A nanobody against a GntR family transcriptional regulator: side chains and their surroundings

The target is a GntR family transcriptional regulator from Acidimicrobiia, or possibly one domain of it. Proteins of this family typically bind DNA through an N-terminal winged-helix domain. The binder is a nanobody, a single antibody domain that meets its target mainly through three loops, CDR1, CDR2 and CDR3. Both chains are numbered sequentially from their first residue, not by an antibody scheme.

Target sequence: MRIWIDESARVPPYEQLRAQLRLMVSSGRLKPRERLPPIRSMAEELRLAPGTVARAYRELEWAGIVEGRGRAGTFVVDEPPVAFSVVERQLADAAEAFAAEADRLGAGQQAAMLALETAFASRSDPEMEAD

Starting nanobody: QVQLVETGGGLVQAGGSLRLSCATSGFDFKLNALGWYRQAPGKERELVASIGPGGSTHYADSVKGRFTISRDNAKNTISLEMNSLKPDDTAVYYCNILGGLPGLGGNWGQGTQVTVSS

Predicted structure:
Amino acid sequence: MRIWIDESARVPPYEQLRAQLRLMVSSGRLKPRERLPPIRSMAEELRLAPGTVARAYRELEWAGIVEGRGRAGTFVVDEPPVAFSVVERQLADAAEAFAAEADRLGAGQQAAMLALETAFASRSDPEMEAD
Amino acid sequence: QVQLVETGGGLVQAGGSLRLSCATSGFDFKLNALGWYRQAPGKERELVASIGPGGSTHYADSVKGRFTISRDNAKNTISLEMNSLKPDDTAVYYCNILGGLPGLGGNWGQGTQVTVSS
Repeated sequence: MRIWIDESARVPPYEQLRAQLRLMVSSGRLKPRERLPPIRSMAEELRLAPGTVARAYRELEWAGIVEGRGRAGTFVVDEPPVAFSVVERQLADAAEAFAAEADRLGAGQQAAMLALETAFASRSDPEMEAD
Repeated sequence: QVQLVETGGGLVQAGGSLRLSCATSGFDFKLNALGWYRQAPGKERELVASIGPGGSTHYADSVKGRFTISRDNAKNTISLEMNSLKPDDTAVYYCNILGGLPGLGGNWGQGTQVTVSS
């Protein structure tokens, strides 16, 4: 399982983790009834506090995407709610295409993310454009 | 485009009650879990209540037994009934889709201020 956390980003780490896990469930990379890594194992892998991982798992459970089974662990539900809007699906597809192109070019993730940030910086802020 | 608009906040004395409402549009309301979050000054936004498409609910320990979340699929709204309010409940309250990508669907709304005086 490959998850990436940027602790310097404005989005909190628990939200980054929750979003990536939900995308993995929606895309089928995490299958129905599949067991998520134990909270401590995930926290160690990502260098996050266990409470941060627990919060992400709890929010996924509260969204009906996973369920806790006590000492047995946390599992993807049989039929997770499909919450993808058209925008979310299109954005996910575009992101996958960008990542594949970055890999083809031999660019590292850091360089790819900087290029993406620069691209957004050259576009107007939606709030400023409305004014 | 996704819109979420919170209303119903106000100033209330400790022990009092308020009912918040969240009007939504621009997404398939019936298929999504939604929740109420709150953010006090200088603190992280926290999820306090959630309600799934089938009506299952969850609550943070700090509000369990005092807050009740509900949804109205005909009006595409969720509500939060808040009873036995404490000064610690003072925060801006937001609604949002659970598990969505950050920033999608019109982002966080303005929220509604709840102030509980001692």

Everything said here about structure and binding is computed, not measured: likely, but untested.

In its modelled pose, the starting nanobody lies across helices and a neighbouring loop of the target. Target W62 is a broad aromatic surface near the middle, covered by the binder's L47, S50 and H58. The S50 side chain also hydrogen-bonds to the backbone of W62. Beside it, binder A33 and L98 rest on target A63. The rest of CDR3 reaches a second area: the backbones of G99 and G100 hydrogen-bond to target R22 and R18, L101 meets L23 and E88, P102 sits against V11, E15 and A19, and L104 lies on E88 and L91. At the framework edge, binder E44 forms a salt bridge with target R55, and the R45 backbone hydrogen-bonds to the same residue.

Each trial below makes one or more swaps in the reference, the best-ranked design so far. A variant becomes the new reference only if it ranks better.

Trial 1 makes two swaps in CDR2, G52L and H58M. G52 has no lasting contact with the target, while H58 lies against W62. The double variant ranks better than the starting design and becomes the reference, carrying both swaps. L52 now covers target G64, M58 touches E61 as well as W62, and the unchanged P53 gains contact with P81. A likely reason is that two flexible, greasy side chains bury more surface here, though the trial cannot divide the credit between them.

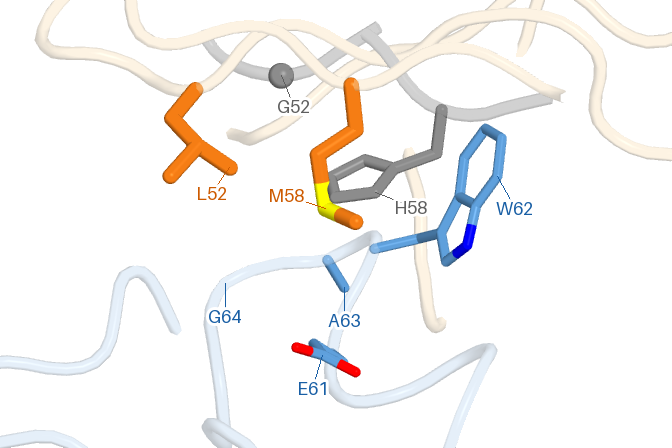
G52L and H58M near target E61, W62, A63 and G64, with the old side chains in gray, the new ones in orange and the target's residues in blue. In every panel, a dashed line is a polar contact in that particular model; the text goes by what most predictions agree on, which may be fewer bonds.

Trial 2 is P53D, also in CDR2. In the reference, P53 rests on target P81. Predicted binding is essentially unchanged, and P53 stays. D53 makes no lasting contact, so the touch between the two prolines probably contributes little in this pose.

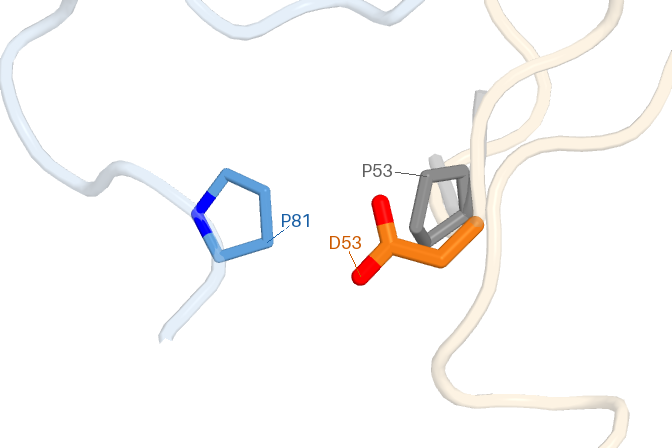
P53D beside target P81.

Trial 3 combines Y59I, at the end of CDR2, with L101E in CDR3. Y59 only grazes W62. L101 packs against L23 and E88, and its backbone hydrogen-bonds to E88. The pair ranks worse, so the reference stands. I59 grazes W62 much as Y59 did, but E101 has only loose contacts around A19, R22, L23, F84 and E88, and the G100 backbone loses its hydrogen bond to R18. The inference is that a negative side chain sits poorly beside the target's own negative E88, although the swaps were not tested apart.

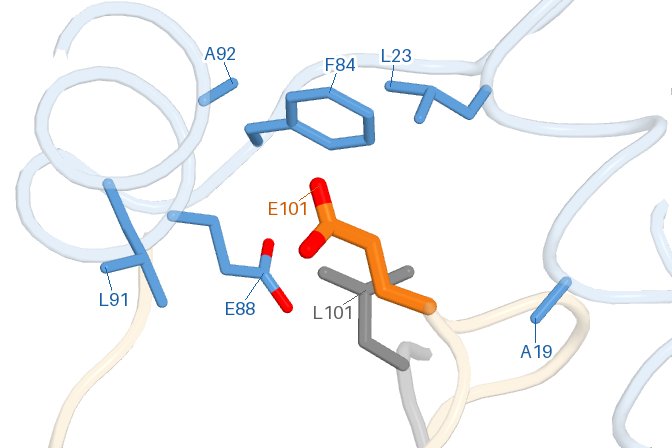
L101E in CDR3, with target A19, L23, F84, E88, L91 and A92.

Trial 4 joins S50V in CDR2 to G99K in CDR3. The S50 side chain hydrogen-bonds to the W62 backbone and packs on W62, while the G99 backbone hydrogen-bonds to R18 and R22. This variant is expected to hurt binding badly, and neither swap is kept. The model finds no placement it can trust, so new contacts cannot be read. One plausible factor is that K99 brings positive charge towards two arginines; another is that V50 cannot form the side-chain hydrogen bond of S50.

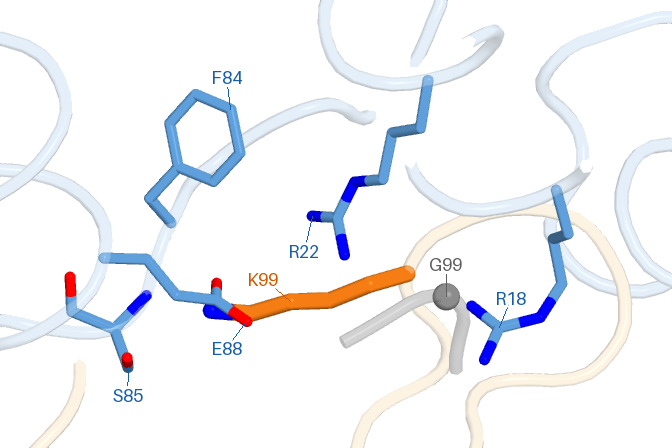
G99K laid onto the earlier design's pose, near target R18, R22, F84, S85 and E88.

Trial 5 is L31V in CDR1, where L31 lies against target A83. The variant ranks about the same as the reference, which keeps L31. V31 holds the contact with A83. The two side chains are both greasy and close in size, which probably explains the small effect.

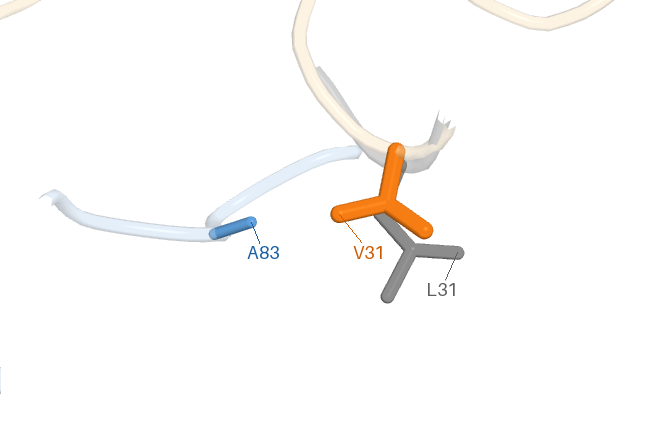
L31V in CDR1 against target A83.

Trial 6 swaps L34M in CDR1 and L98V in CDR3. L34 has no lasting contact with the target; L98 packs on A63, and its backbone hydrogen-bonds to R22. Predicted binding barely moves, and both leucines remain. M34 still makes no steady contact. V98 touches W62 as well as A63 but loses the backbone bond to R22, and P53 comes away from P81. Gains and losses may roughly cancel, with the greasy character of position 98 preserved.

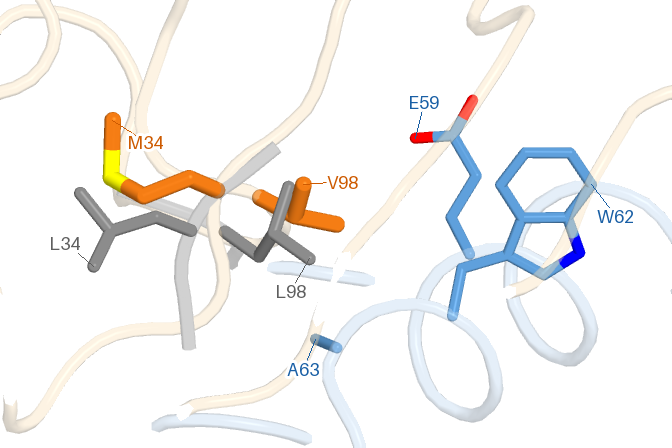
L34M and L98V, with target E59, W62 and A63.

Trial 7 is N32Q in CDR1. N32 packs against target A83. The modelled interaction is about as strong as before, and N32 is retained. Q32 has only a loose hold on A83. It is a slightly longer side chain with the same polar end group, so a small effect is unsurprising.

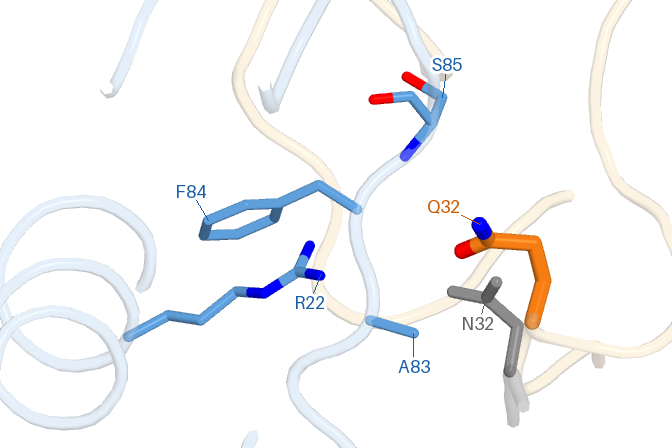
N32Q in CDR1, with target R22, A83, F84 and S85.

Trial 8 makes three swaps: N32Y in CDR1, S56K in CDR2 and L101P in CDR3. N32 packs on A83, S56 has no steady contact, and L101 meets L23 and E88, with a backbone hydrogen bond to E88. The combination ranks better, and all three swaps enter the new reference. The binder settles into a shifted pose. Y32 lies loosely near R22, A83 and E88, K56 remains without steady contact, and P101 packs on E88. L52 now reaches P81, while P102 leaves V11 and L104 leaves E88. The contacts do not show which swap matters most, or why the sum is favorable.

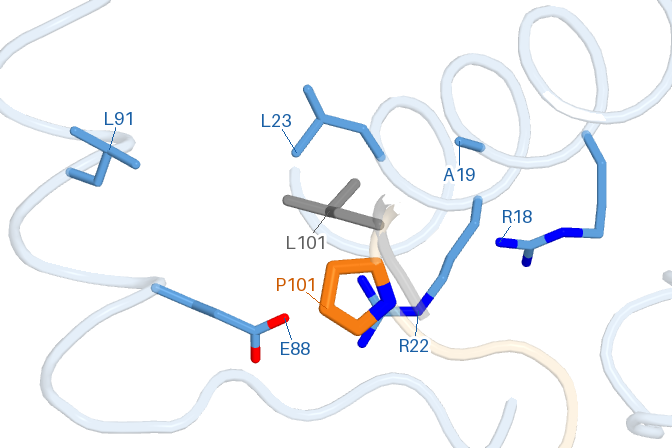
L101P in CDR3, near target R18, A19, R22, L23, E88 and L91.

Trial 9 returns to position 50 with S50G alone. In the reference, the S50 side chain hydrogen-bonds to the W62 backbone and packs on W62. Predicted binding is much weaker, and S50 stays. G50 merely grazes W62, and L52 loses P81. E44 and the R45 backbone regain their bonds to R55, evidently without making up the difference. Glycine has no side chain to offer W62, which is the simplest explanation.

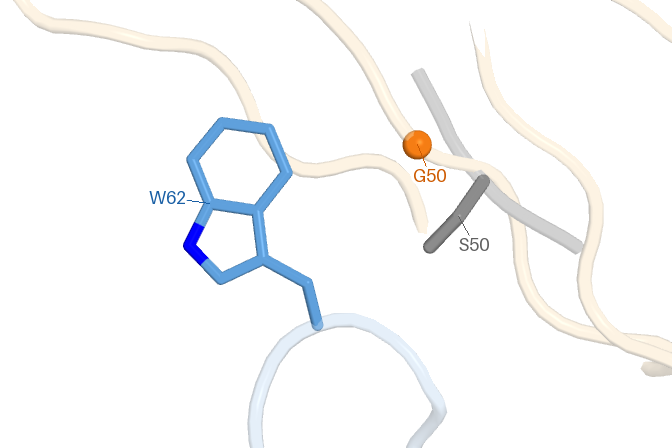
S50G in CDR2 at target W62.

Trial 10 pairs P53S in CDR2 with L98R in CDR3. P53 packs on P81 and L98 on A63. The variant ranks far worse, and the reference is unchanged. S53 has no steady contact, and L52 also leaves P81. R98 gains a salt bridge with E59 but gives up its packing on A63. Since P53D made little difference in an earlier pose, suspicion falls on L98R, where one charge pair may not repay the loss of a greasy contact; the trial itself does not separate the two.

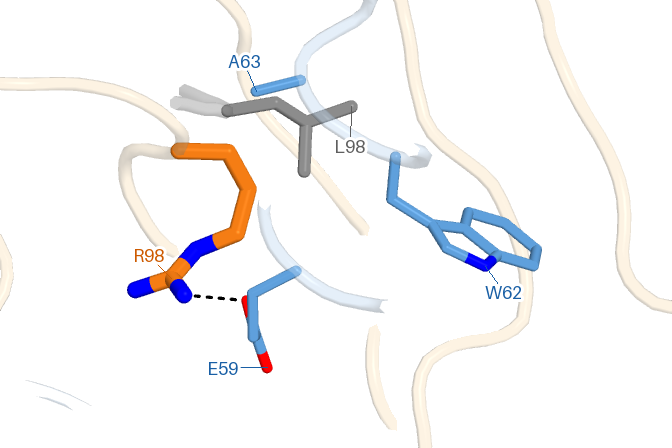
L98R in CDR3, with target E59, W62 and A63.

Trial 11 is G100D in CDR3, where the G100 backbone hydrogen-bonds to R18. The modelled interaction gets weaker, so G100 remains. D100 does pack on R18 and A19 and forms a salt bridge with R18, and E44 pairs with R55 again. Yet P101 leaves E88, P102 leaves A19 and L52 leaves P81. The new charge pairs seem not to compensate for the packing lost around them.

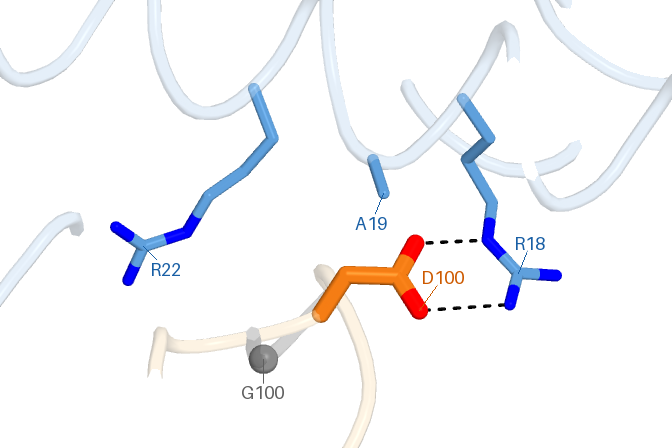
G100D in CDR3, near target R18, A19 and R22.

Trial 12 is L52N in CDR2. L52 packs on A63, G64 and P81. The variant ranks worse, and L52 is kept. N52 stays near the same three residues but only brushes them. A shorter, polar side chain probably suits this greasy patch less well than leucine.

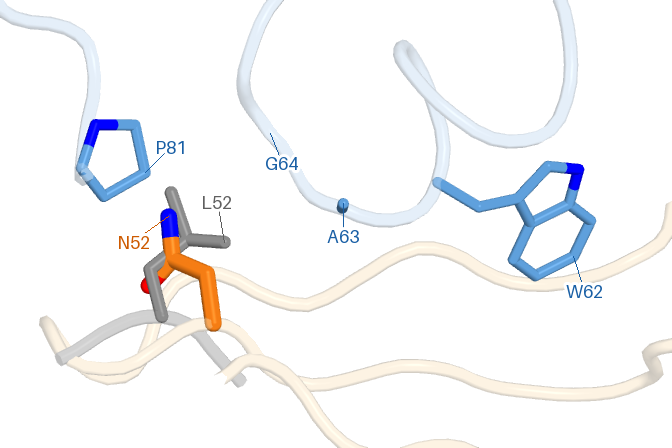
L52N in CDR2, with target W62, A63, G64 and P81.

Trial 13 puts the opposite charge at position 100 with G100R, again replacing the glycine whose backbone hydrogen-bonds to R18. Predicted binding is unchanged to any meaningful degree, and G100 stays. R100 keeps the backbone bond and forms a salt bridge with E15, but it also lies close to the like-charged R18. E44 pairs with R55, P101 packs on R22, and L52 lets go of P81. Attraction to E15 and repulsion from R18 may largely offset each other.

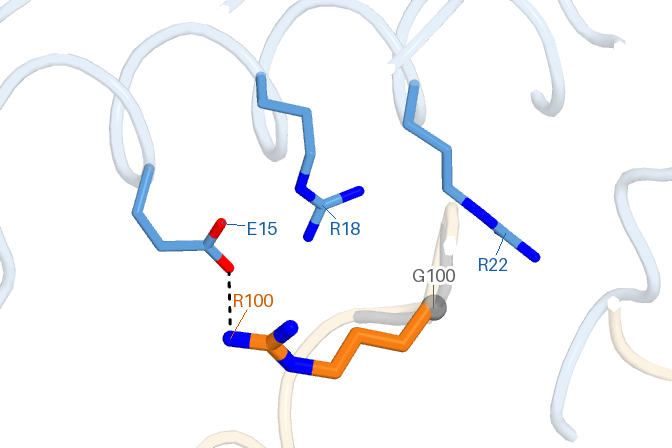
G100R in CDR3, near target E15, R18 and R22.

Trial 14 combines M58Y in CDR2 with P102R in CDR3. M58 packs on E61 and W62, and P102 on A19. Predicted binding is greatly reduced, and neither swap is carried forward. The pose shifts: Y58 keeps W62 but not E61, R102 finds no lasting partner, L52 leaves P81, and the G100 backbone loses R18. The likely problem is lost contact on both sides of the interface, though the swaps' separate effects are unknown.

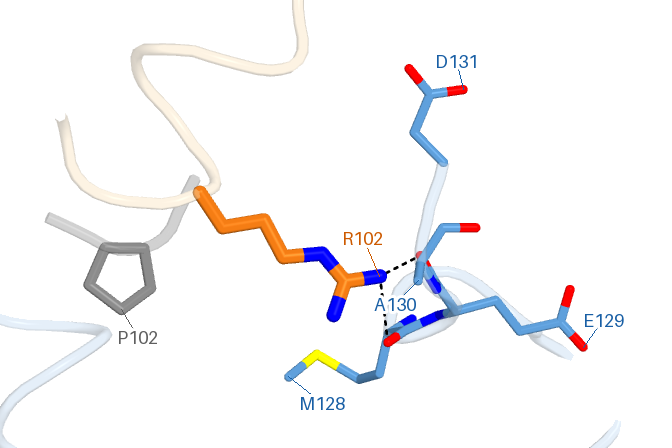
P102R in the new pose with the old binder laid over it, near target M128, E129, A130 and D131.

Trial 15 swaps two neighbours in CDR3, G100P and P102F. The G100 backbone hydrogen-bonds to R18, and P102 packs on A19. This pair ranks far better and becomes the reference. P100 packs on R18 in place of the backbone bond. F102 spreads over A19, Q20, L23 and E88, and its backbone hydrogen-bonds to S85 and E88. Y32 now forms a side-chain hydrogen bond to the F84 backbone, while P101 trades E88 for R22 and S85. L52 loses P81, so that contact cannot be essential. The large aromatic F102 probably fills space that proline left open, but G100P may contribute too.

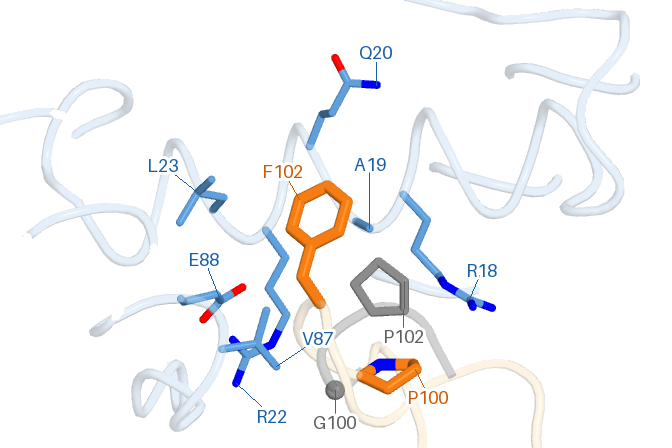
G100P and P102F in CDR3, with target R18, A19, Q20, R22, L23, V87 and E88.

Trial 16 is G99A, next door in CDR3. The G99 backbone hydrogen-bonds to R22. The variant ranks better, and A99 joins the reference. The backbone bond survives, the new methyl group packs on R18 and L60, and L98 also reaches W62. A small greasy group appears to add contact here without disturbing the loop.

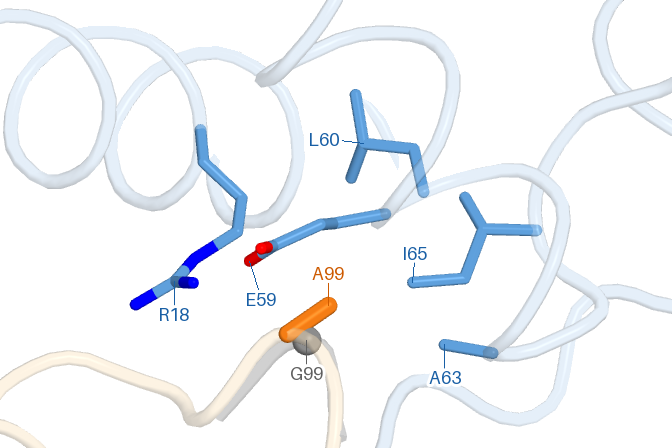
G99A in CDR3, with target R18, E59, L60, A63 and I65.

Trial 17 combines S50Q in CDR2 with F102L in CDR3. S50 bonds to the W62 backbone and packs on W62; F102 covers A19, Q20, L23 and E88, with backbone bonds to S85 and E88. Predicted binding is far weaker, and both original residues stay. Q50 reproduces the listed contacts of S50, whereas L102 keeps only A19. Elsewhere, L47 leaves E59, and A60 and L98 leave W62. The smaller, non-aromatic L102 is a likely contributor, but the longer Q50 could also be disturbing its surroundings.

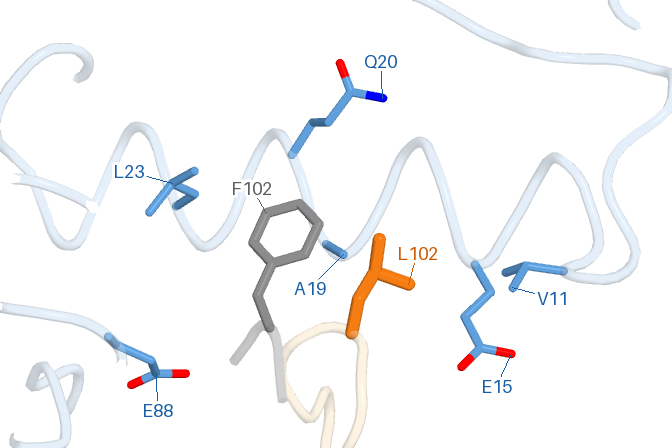
F102L in CDR3, near target V11, E15, A19, Q20, L23 and E88.

Trial 18 makes three swaps: Y59G in CDR2, with L98I and L104I in CDR3. Y59 grazes W62, L98 packs on W62 and A63, and L104 packs on S85. The variant ranks about the same, so the reference keeps its residues. G59 still grazes W62, I98 adds E59 to its contacts, and I104 holds S85. M58 gains E61, while Y32 loses both A83 and its bond to the F84 backbone. Leucine and isoleucine are equal in size and both greasy, which fits the small overall change.

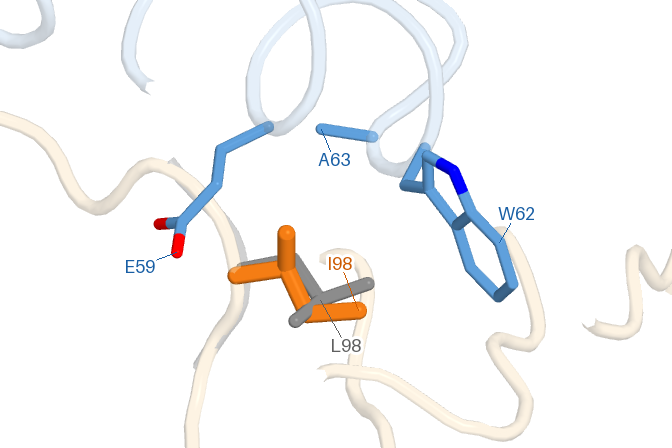
L98I in CDR3, with target E59, W62 and A63.

The best design is therefore the one from trial 16. It carries N32Y, G52L, S56K, H58M, G99A, G100P, L101P and P102F, and it ranks far better than the starting nanobody, with a confidently predicted interface.

Final nanobody: QVQLVETGGGLVQAGGSLRLSCATSGFDFKLYALGWYRQAPGKERELVASILPGGKTMYADSVKGRFTISRDNAKNTISLEMNSLKPDDTAVYYCNILAPPFGLGGNWGQGTQVTVSS

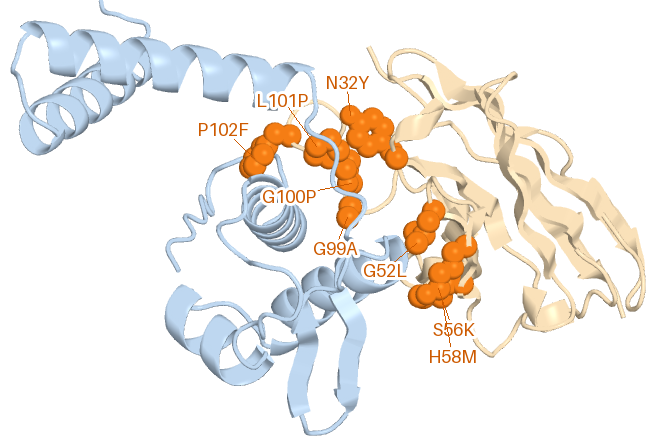
The whole final complex, with the target in pale blue, the binder in pale orange and the side chains that differ from the start as orange spheres.

What this target wants from a binder, as far as the predictions favor anything, is close packing around W62 and a well-filled CDR3 contact between its helices. At W62, position 50 favors serine, small but able to hydrogen-bond to the target's backbone: glycine alone is costly, and the variants with valine or glutamine also fall far behind, each alongside another swap. Position 52 favors a greasy side chain over A63 and G64, since asparagine ranks worse than leucine. Methionine serves well at 58, though it was never tested alone. Position 98 should stay greasy; valine and isoleucine appear tolerable, while the variant with arginine fares badly.

In CDR3, alanine at 99 adds contact while keeping the backbone bond to R22. Phenylalanine at 102 covers A19, L23 and E88, and the variants with arginine or leucine there rank far worse, though always with a second swap. Proline at 100 arrives with that phenylalanine, so its own share is uncertain; at the glycine it replaces, aspartate hurts and arginine changes little. Proline at 101 belongs to a favorable combination, whereas glutamate, tried with another swap, places negative charge near E88.

Other positions are more forgiving. L31 accepts valine, and P53 accepted aspartate in an early pose. The things to avoid are losing the side chain at 50, putting polar groups where leucine packs, and trusting a new salt bridge to pay for lost packing. The bonds to R55 make the same point: they return in variants that rank no better, so a gained contact is best judged by what the rest of the interface gives up for it.